Shaping an antibody against the cereblon CULT domain

The surface covered by this antibody consisted mostly of loops. Two cysteine-bearing loops offered exposed backbone, polar groups and aromatic rings, and a helical histidine and short stretches of strand completed the patch. The target was the CULT domain of cereblon from Drosophila willistoni, and the binder was an antibody Fv.

Target sequence: ESVFYCRYCNSSLAYCSDLFAMSKHGVQTQYCNSAGYIHETNTVYRVMTHAIGYSGEPTTEFSWFPGYQWHIILCKFCAQHVGWEFKAVQPNLTPKLFFGLAGSSVRIGK

Starting antibody: VH: QVQLVQSGAEVKKPGSSVKVSCKASGGTFSNNVIHWVRQAPGQGLEWIGRIVPFNGNTNYNQKFKGRATITADKSTSTAYMELSSLRSEDTAVYYCARLPSGEYNAPDYWGQGTLVTVSS VL: QIQLTQSPSSLSASVGDRVTITCSASSSIYEIYWYQQKPGKAPKAWIYYTSNLASGVPSRFSGSGSGTDYTLTISSLQPEDFATYYCQQNDDFTITFGGGTKVEIK

Here is the predicted structure of the unmutated complex.
């Protein structure tokens, strides 16, 4: 199974099998392969909680996904920015919670 | 096999500085975190700070802010820790280490330790 | 910065005894790490993510806890378990160690 790794310290951040398409206009791969395909932002249903910490306060301002608050996430082991948590603040949004991994901060491996 | 080899013991006078080196071999240097931890005689472990060699980012224990400087040289796979304005309570064994990370089953690695003695 | 308080600071017990060491955090954290250190040697990671034994750690060791209260337990103390044990957290992107618990065999 392929994994998103922090490119700075090689900590495992998320399974590639949790990748999903959140935007109709973006190219999102619902699976990873050994060659790896990394988007500018990689949306996943869940992250490896041991490896993720939060920075600052959540906010809805300038959210890329209307109706979701976002919260900066850092790699817990090296404190480098790796993406955002998105949490629905309006009813009827699906998923209620997901994460975006910054493509510049990650690599895919087995 | 990852190995961390530190520079030798030092005796320093109060008010001076010390710079301890930590050379890594085996595995990759850039995609890791190098921590510095000290232990005074008969005392517990005290974290000084860390560096991410990939981009040079550092973070420090607030206690050492302004006195400790951690650097890395990717071309030699060597991290350094410099502690200034030394006092007698800085007498300790100083370790460099790769502590457990989010990489599953990766072992921790510790240098052999460097004794720094601060005495007049 | 999150502080860790270990208890007891030292203990003496017989081979075969059940030993429990506690680590209390000044605020809630998600997990704890434990290290074993023998005299004259560098520490070694012993338990990670609260309950996962490092490679080669005997099954008589276990870890548990959540929030602010964490424990390391040795179910049947052996002579080779003589060491000092430290807890460690990284929840605030810094590293804090507990003060240590020295385990001595009677």
């Amino acid at each position: 199974e392929s994994v998103f790794y922090c490119r700075y310290c090689n900590s495992s951040l998320a399974y590639c099998s949790d990748l999903f398409a959140m935007s109709k206009h973006g190219v999102q791969t619902q699976y990873c392969n050994s060659a790896g395909y990394i988007h500018e932002t990689n949306t996943v249903y869940r992250v490896m909680t041991h490896a993720i910490g939060y920075s600052g306060e959540p906010t809805t301002e300038f959210s890329w996904f209307p109706g979701y608050q976002w919260h900066i996430i850092l790699c817990k082991f090296c404190a480098q920015h790796v993406g955002w948590e998105f949490k629905a603040v309006q009813p009827n949004l699906t998923p209620k919670l997901f994460f975006g991994l910054a493509g510049s901060s990650v690599r895919i491996g087995k | 096999q990852v190995q961390l080899v530190q520079s030798g013991a030092e005796v320093k006078k109060p008010g001076s500085s010390v710079k301890v080196s930590c050379k890594a071999s085996g595995g990759t240097f850039s995609n890791n975190v190098i921590h510095w931890v000290r232990q005074a005689p008969g005392q517990g472990l005290e974290w000084i700070g860390r560096i991410v060699p990939f981009n040079g980012n550092t973070n420090y224990n607030q206690k050492f802010k302004g006195r400790a400087t951690i650097t890395a040289d990717k071309s030699t796979s060597t991290a350094y820790m410099e502690l200034s304005s030394l006092r007698s309570e800085d007498t300790a064994v100083y370790y460099c280490a790769r502590l457990p990370s989010g990489e599953y089953n990766a072992p921790d690695y510790w240098g052999q330790g460097t004794l720094v003695t601060v005495s007049s | 910065q999150i502080q860790l308080t270990q208890s007891p600071s030292s203990l003496s017990a017989s081979v075969g005894d059940r030993v429990t060491i506690t680590c209390s955090a000044s605020s809630s954290i998600y997990e704890i790490y434990w290290y074993q250190q023998k005299p004259g040697k560098a520490p070694k990671a012993w338990i990670y993510y609260t309950s996962n034994l490092a490679s080669g750690v005997p099954s008589r060791f276990s870890g548990s806890g959540s929030g602010t209260d964490y424990t390391l337990t040795i179910s049947s103390l052996q002579p080779e378990d003589f060491a000092t044990y430290y807890c460690q957290q990284n929840d605030d992107f810094t590293i804090t160690f507990g003060g240590g618990t020295k385990v001595e065999i009677k």

All structures were computed, and every statement about binding is a prediction from a modelled interface, not a measurement. Numbering runs sequentially along each chain instead of following an antibody scheme, and residues without a heavy-chain or light-chain label belong to the target.

At the start, the heavy chain covered the loop from Arg7 to Ser12, along with Phe77, Cys78 and Gln80. The light chain lay over the region around His50 and Lys76. Each step was made on the best design so far, called the working design, and compared with it.

1. Heavy-chain S30N and S101T with light-chain Y30K left predicted binding about the same. The new lysine in CDR-L1 hydrogen-bonded to the backbone of Thr49 and Ile52 but sat near Lys76, where repulsion may have offset the gain. Heavy-chain position 30 still only grazed Tyr8, and the threonine lay against Phe77 as the serine had. The changes were not kept.

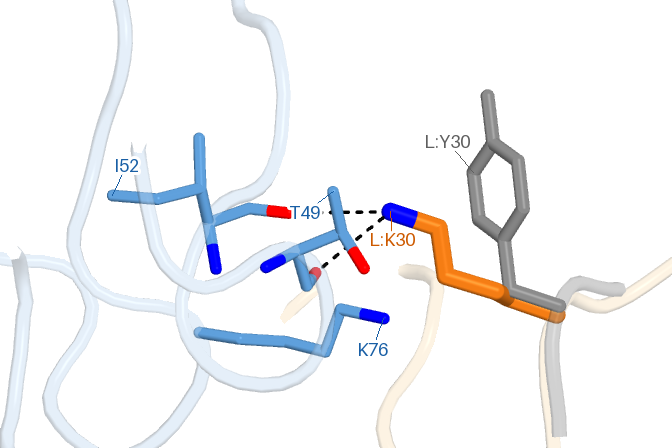
Light-chain Y30K near Thr49, Ile52 and Lys76, with the old side chain gray, the new one orange and target residues blue. In every panel, a dashed line is a polar contact in that particular model; the text counts only contacts that most of the models share.

2. With heavy-chain P53L, F54N, N55I and N57R, all in CDR-H2, the variant scored level with the working design and was set aside. Heavy-chain Asn54 retained contact with Tyr8 and bonded to the Arg7 backbone, while the isoleucine replaced a hydrogen bond to Gln80 with packing. The arginine lost its predecessor's hold on Gln80, and the leucine, like the proline, made no lasting contact. Gains and losses apparently balanced.

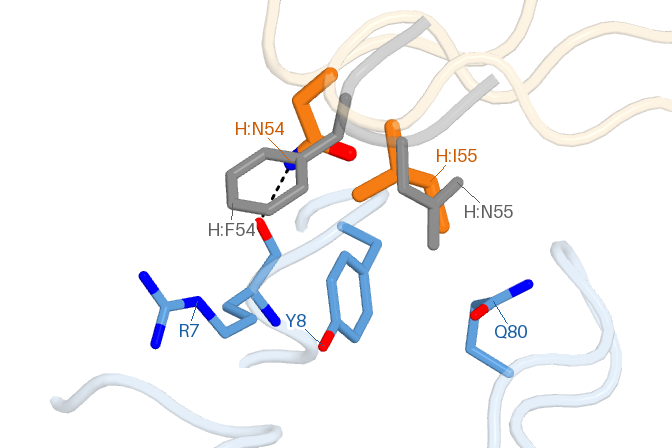
Heavy-chain F54N and N55I beside Arg7, Tyr8 and Gln80.

3. Heavy-chain N31T, F54Q and G102H with light-chain N90D made predicted binding far weaker and were dropped. The model could not place the antibody reliably. Heavy-chain Gly102 in CDR-H3 had bonded through its backbone to Ser11 and Ser12, a close approach that may leave no room for histidine, although the other changes could also have been responsible.

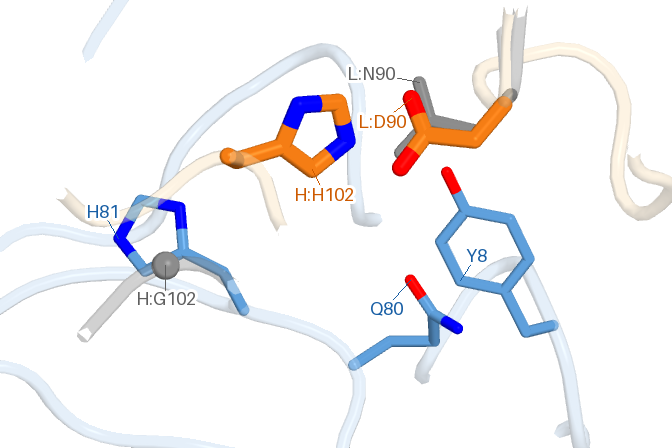
Heavy-chain G102H and light-chain N90D with Tyr8, Gln80 and His81, the earlier binder overlaid on the new pose.

4. The variant carrying heavy-chain N32L and R50L and light-chain F93M scored far below the working design and was discarded. Its binding position was uncertain. Heavy-chain Arg50 had bonded to the Cys78 backbone, and light-chain Phe93 in CDR-L3 had rested against Gly53, Leu74, Lys76 and Ala79. Losing either was a likelier cause than losing heavy-chain Asn32, which had only brushed the target.

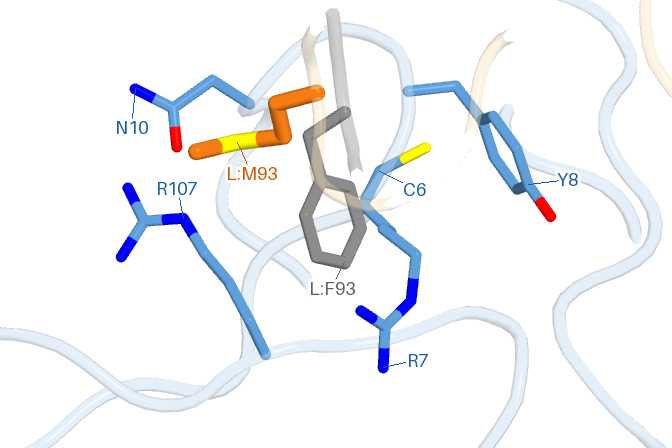
Light-chain F93M with Cys6, Arg7, Tyr8, Asn10 and Arg107, the earlier binder overlaid on the new pose.

5. Heavy-chain F54D with light-chain Y49Q and N90F was expected to leave affinity essentially unchanged. The aspartate formed a salt bridge with Arg7 and still touched Tyr8, the glutamine exchanged packing on His50 for a hydrogen bond, and the phenylalanine reached Phe77 as well as Lys76. Lost heavy-chain contacts with Cys78 and the Arg7 backbone may have cancelled these gains. The starting antibody remained the working design.

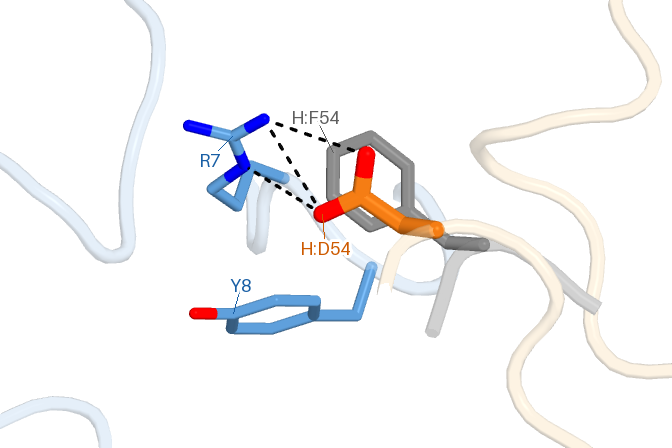
Heavy-chain F54D next to Arg7 and Tyr8.

6. With heavy-chain S30N, S101T and Y104D and light-chain E31D, the antibody was predicted to bind better and became the working design. Heavy-chain Asp104 in CDR-H3 just reached Ser12, whereas the tyrosine had made no stable contact. The shorter light-chain Asp31 kept the hydrogen bond to His50 but lost the salt bridge to Lys76, and light-chain Tyr49 gained contact with Phe77. These contacts did not readily explain the improvement. Both serine replacements had appeared in step 1 without benefit, which pointed tentatively to the aspartates.

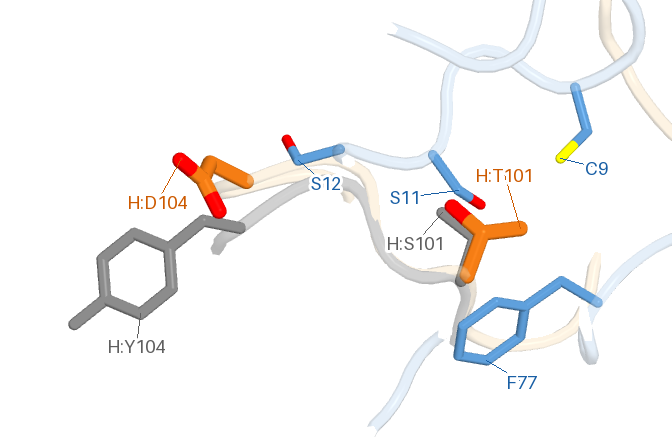
Heavy-chain S101T and Y104D with Cys9, Ser11, Ser12 and Phe77.

7. Predicted binding hardly moved after heavy-chain N31L and light-chain Y30H and N90W, and none was retained. The tryptophan added packing against Phe77. However, the leucine gave up a bond to the Arg7 backbone, and the histidine lost the contacts with Thr49 and His50 that light-chain Tyr30 made in the working design. As in step 5, a ring at light-chain position 90 widened the contact without a net gain for the variant.

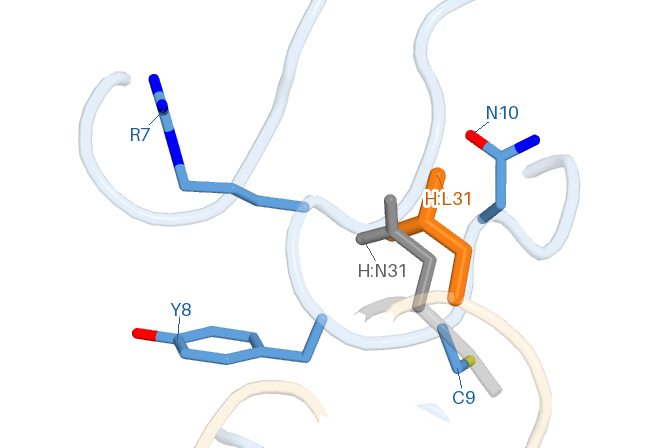
Heavy-chain N31L beside Arg7, Tyr8, Cys9 and Asn10.

8. Heavy-chain N30S, F54G and T101Y with light-chain Y30S were expected to reduce affinity and were rejected. Glycine left nothing to cover Arg7 and Tyr8, and the light-chain serine no longer reached Thr49 or His50, although the new tyrosine touched Ser11 as well as Phe77. The replacements tolerated at heavy-chain position 54 had both preserved contact with Tyr8, so its loss was a plausible contributor.

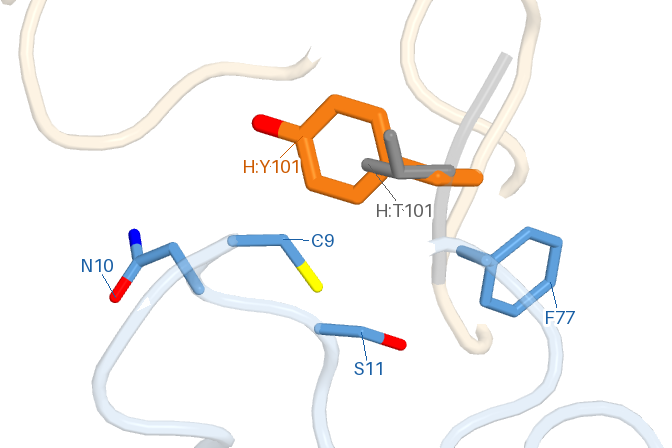
Heavy-chain T101Y among Cys9, Asn10, Ser11 and Phe77.

9. Heavy-chain N31T, made alone, scored slightly above the working design and was carried forward. This CDR-H1 asparagine had bonded to the Arg7 backbone and touched Asn10. Threonine instead lay along Tyr8, Cys9 and Asn10 and hydrogen-bonded to Asn10. Its compact pairing of methyl and hydroxyl groups probably suited the loop. The same change had been present in step 3, showing how companion changes can hide a small benefit.

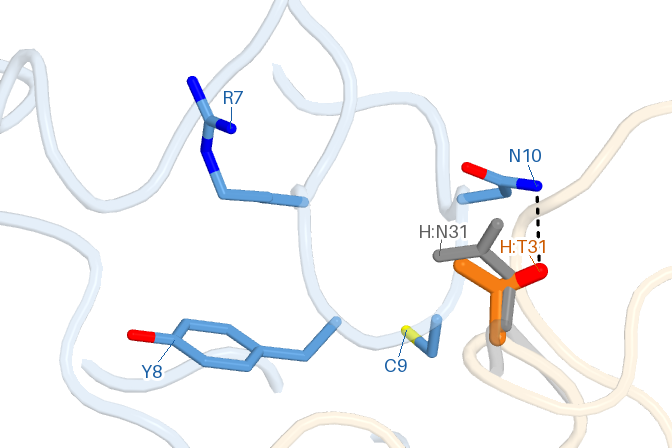
Heavy-chain N31T against Arg7, Tyr8, Cys9 and Asn10.

10. After heavy-chain N32L and N57A and light-chain Y30K, predicted binding was slightly stronger, and all three entered the working design. The alanine gave up a hydrogen bond to Gln80, the lysine lost the tyrosine's contacts with Thr49 and His50, and heavy-chain position 32 had no steady partner before or after. Only heavy-chain Val33 gained packing, against Cys9, so the contacts left the result largely unexplained.

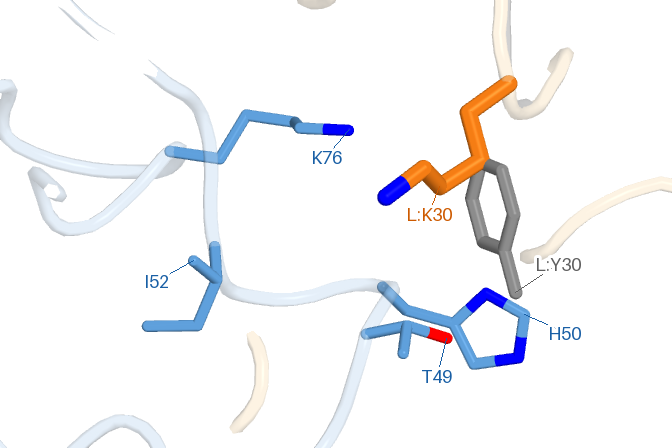
Light-chain Y30K with Thr49, His50, Ile52 and Lys76.

11. Heavy-chain N30S, F54N and T101V together scored on a par with the working design and were not adopted. The asparagine held on to Tyr8 but not Arg7, and the valine touched both Ser11 and Phe77. Within CDR-H3, heavy-chain Gly102 lost bonds to Ser11 and Ser12 while heavy-chain Asn105 gained one to the Asn10 backbone, perhaps in partial compensation.

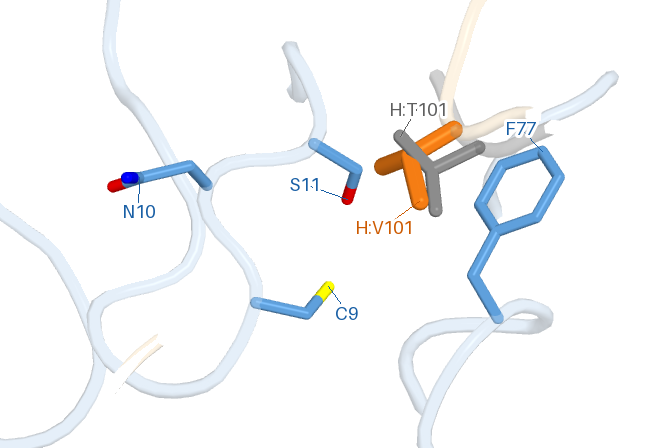
Heavy-chain T101V near Cys9, Asn10, Ser11 and Phe77.

12. With heavy-chain N55W and E103N and light-chain K30L and D31N, the antibody was predicted to bind far worse, and the working design stood. No trustworthy complex emerged. Heavy-chain Asn55 had bonded to Gln80, heavy-chain Glu103 had touched Asn10, and light-chain Asp31 had bonded to His50. The bulk of tryptophan or the loss of negative charge might have mattered, but their effects could not be separated.

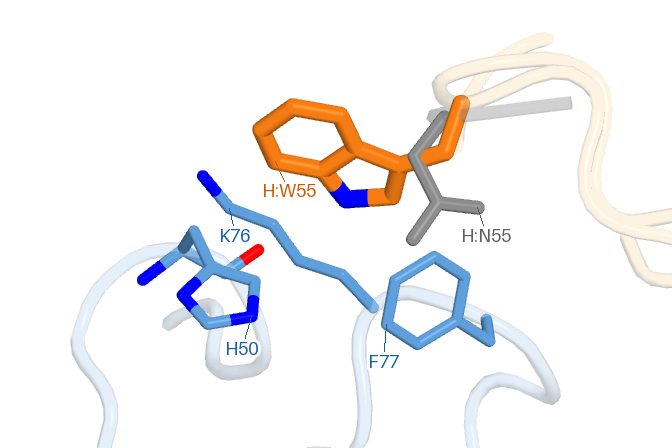
Heavy-chain N55W with His50, Lys76 and Phe77, the earlier binder overlaid on the new pose.

13. Light-chain F93Q by itself was expected to reduce affinity greatly and was discarded. The phenylalanine had spanned Gly53, Tyr54, Leu74, Lys76 and Ala79, and without it the model found no dependable arrangement. A flexible polar amide presumably could not replace a flat hydrophobic ring on this patch. The methionine variant in step 4 was also consistent with the ring serving as an anchor.

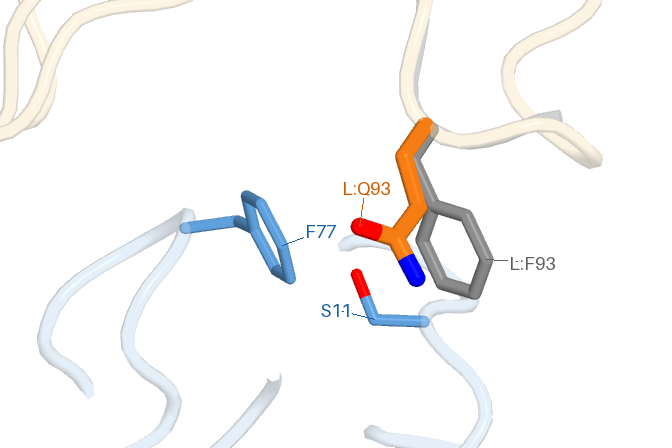
Light-chain F93Q with Ser11 and Phe77, the earlier binder overlaid on the new pose.

14. The single change heavy-chain T31L scored below the working design, so threonine stayed. Leucine still lay along Tyr8, Cys9 and Asn10 but could not hydrogen-bond to Asn10, and heavy-chain Gly102 lost bonds to Ser11 and Ser12. Threonine's advantage therefore seemed to come from its hydroxyl or its smaller size.

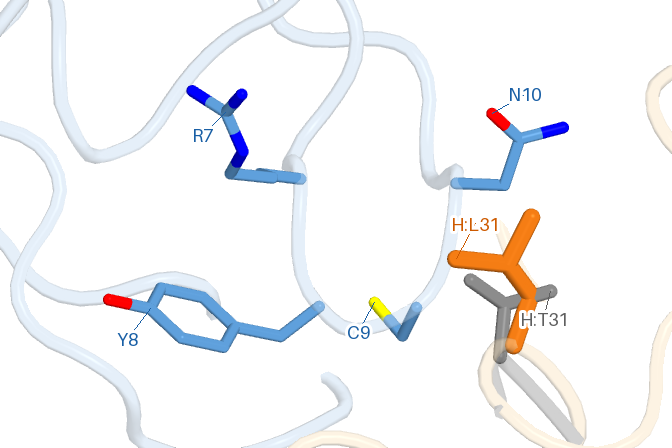
Heavy-chain T31L alongside Arg7, Tyr8, Cys9 and Asn10.

15. Heavy-chain N55T alone gave weaker predicted binding and was not kept. Threonine preserved contact with Tyr8 but lost the hydrogen bond to Gln80, and some CDR-H3 and CDR-L3 contacts slipped as well. Isoleucine, tolerated among the changes of step 2, had touched both Tyr8 and Gln80. Reaching both partners may thus have mattered more than the kind of contact.

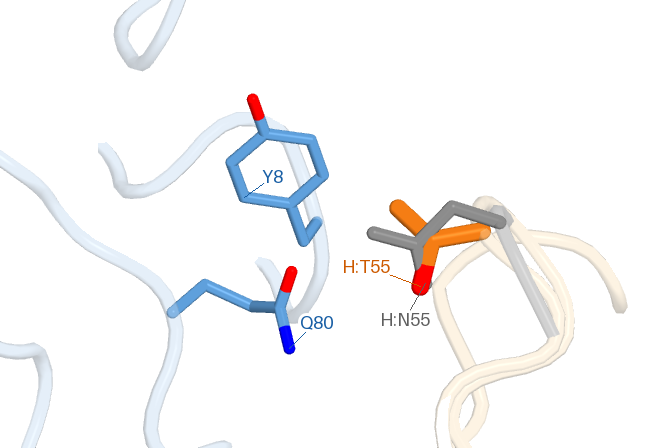
Heavy-chain N55T with Tyr8 and Gln80.

16. Combining heavy-chain V33I and T101V with light-chain K30Y produced a variant that scored far below the working design and was dropped. The isoleucine in CDR-H1 reached beyond Cys9 to Phe77 and Cys78, but heavy-chain Thr31 lost its bond to Asn10 and its contact with Tyr8, and heavy-chain Arg50 came away from Cys78. The other two new residues had been tolerated earlier and made the same contacts as those they replaced. Crowding by isoleucine was therefore the leading, though unproven, explanation.

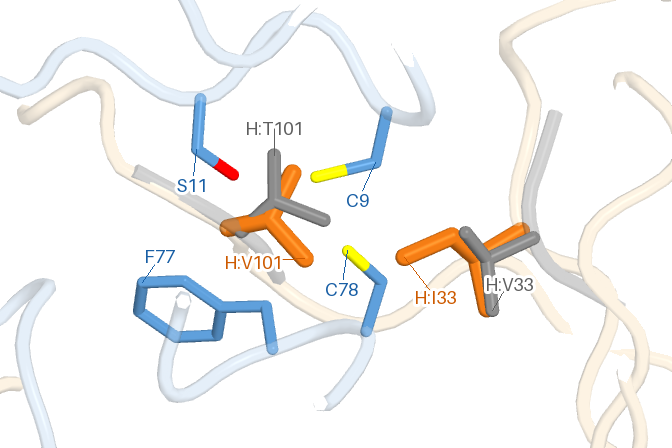
Heavy-chain V33I and T101V with Cys9, Ser11, Phe77 and Cys78.

17. Heavy-chain T31N and D104Y and light-chain K30Y, each a return to the starting residue, were expected to reduce affinity and were rejected. The asparagine bonded to the Arg7 backbone in place of Asn10, the heavy-chain tyrosine only skimmed Ser12, and the light-chain tyrosine recovered Thr49 and His50. The outcome agreed with step 9, although the other reversals may have shared in the cost.

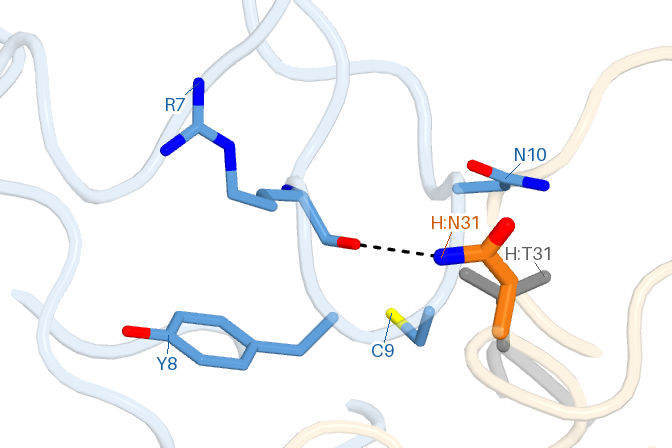
Heavy-chain T31N near Arg7, Tyr8, Cys9 and Asn10.

18. With heavy-chain T31N and T101V and light-chain D31V and D91Y, predicted binding was far weaker, and the changes were abandoned. The antibody's placement was too uncertain to read new contacts. Light-chain Asp31 had bonded to His50, and light-chain Asp91 in CDR-L3 had formed a salt bridge with Lys76. Removing both acids from this basic patch was a likely cause, though neither removal was tested alone.

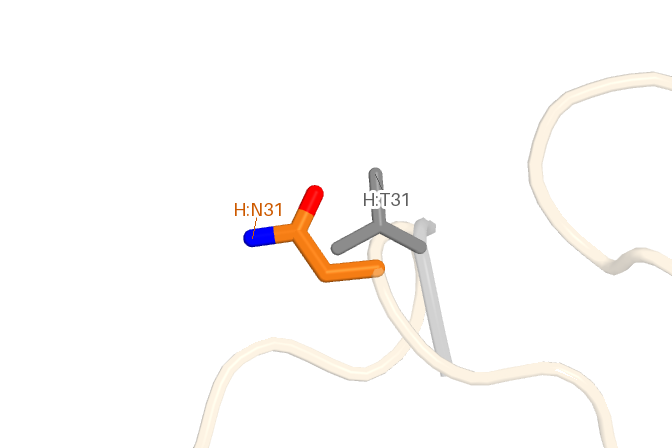
Heavy-chain T31N, the earlier binder overlaid on the new pose, with no target residue near enough to draw.

The best design overall came from step 10 and was predicted to bind far better than the starting antibody, with a confidently modelled interface. It carried heavy-chain S30N, N31T, N32L, N57A, S101T and Y104D, and light-chain Y30K and E31D.

Final antibody: VH: QVQLVQSGAEVKKPGSSVKVSCKASGGTFNTLVIHWVRQAPGQGLEWIGRIVPFNGATNYNQKFKGRATITADKSTSTAYMELSSLRSEDTAVYYCARLPTGEDNAPDYWGQGTLVTVSS VL: QIQLTQSPSSLSASVGDRVTITCSASSSIKDIYWYQQKPGKAPKAWIYYTSNLASGVPSRFSGSGSGTDYTLTISSLQPEDFATYYCQQNDDFTITFGGGTKVEIK

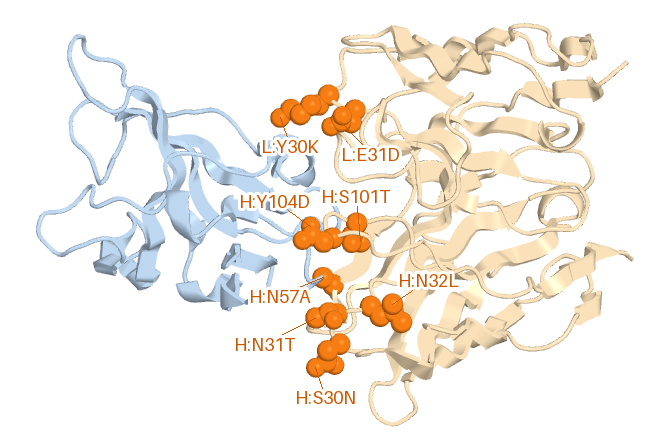
The whole final complex, with the target pale blue, the binder pale orange and side chains that differ from the start as orange spheres.

On the light chain, the predictions favored a hydrophobic ring at position 93, covering the patch around Gly53 and Leu74. They also appeared to favor acids at light-chain positions 31 and 91, facing His50 and Lys76, although that evidence came from combined changes.

On the heavy chain, they favored a small hydrogen-bonding threonine at position 31 beside Asn10, and a side chain at position 55 that reached both Tyr8 and Gln80, as asparagine did. Less directly, they supported keeping heavy-chain Val33 against Cys9, heavy-chain Arg50 against Cys78 and heavy-chain Gly102 against Ser11 and Ser12. Heavy-chain position 54 accepted phenylalanine, asparagine or aspartate beside Tyr8, and heavy-chain position 101 accepted serine, threonine or valine beside Phe77.

The changes most clearly disfavored were glutamine at light-chain position 93, leucine in place of heavy-chain Thr31, and threonine at heavy-chain position 55. With less certainty, the predictions also argued against stripping the light-chain acids, removing the side chain at heavy-chain position 54, or adding bulk at heavy-chain positions 33 and 102, where a close fit seemed to count for more than a larger contact surface.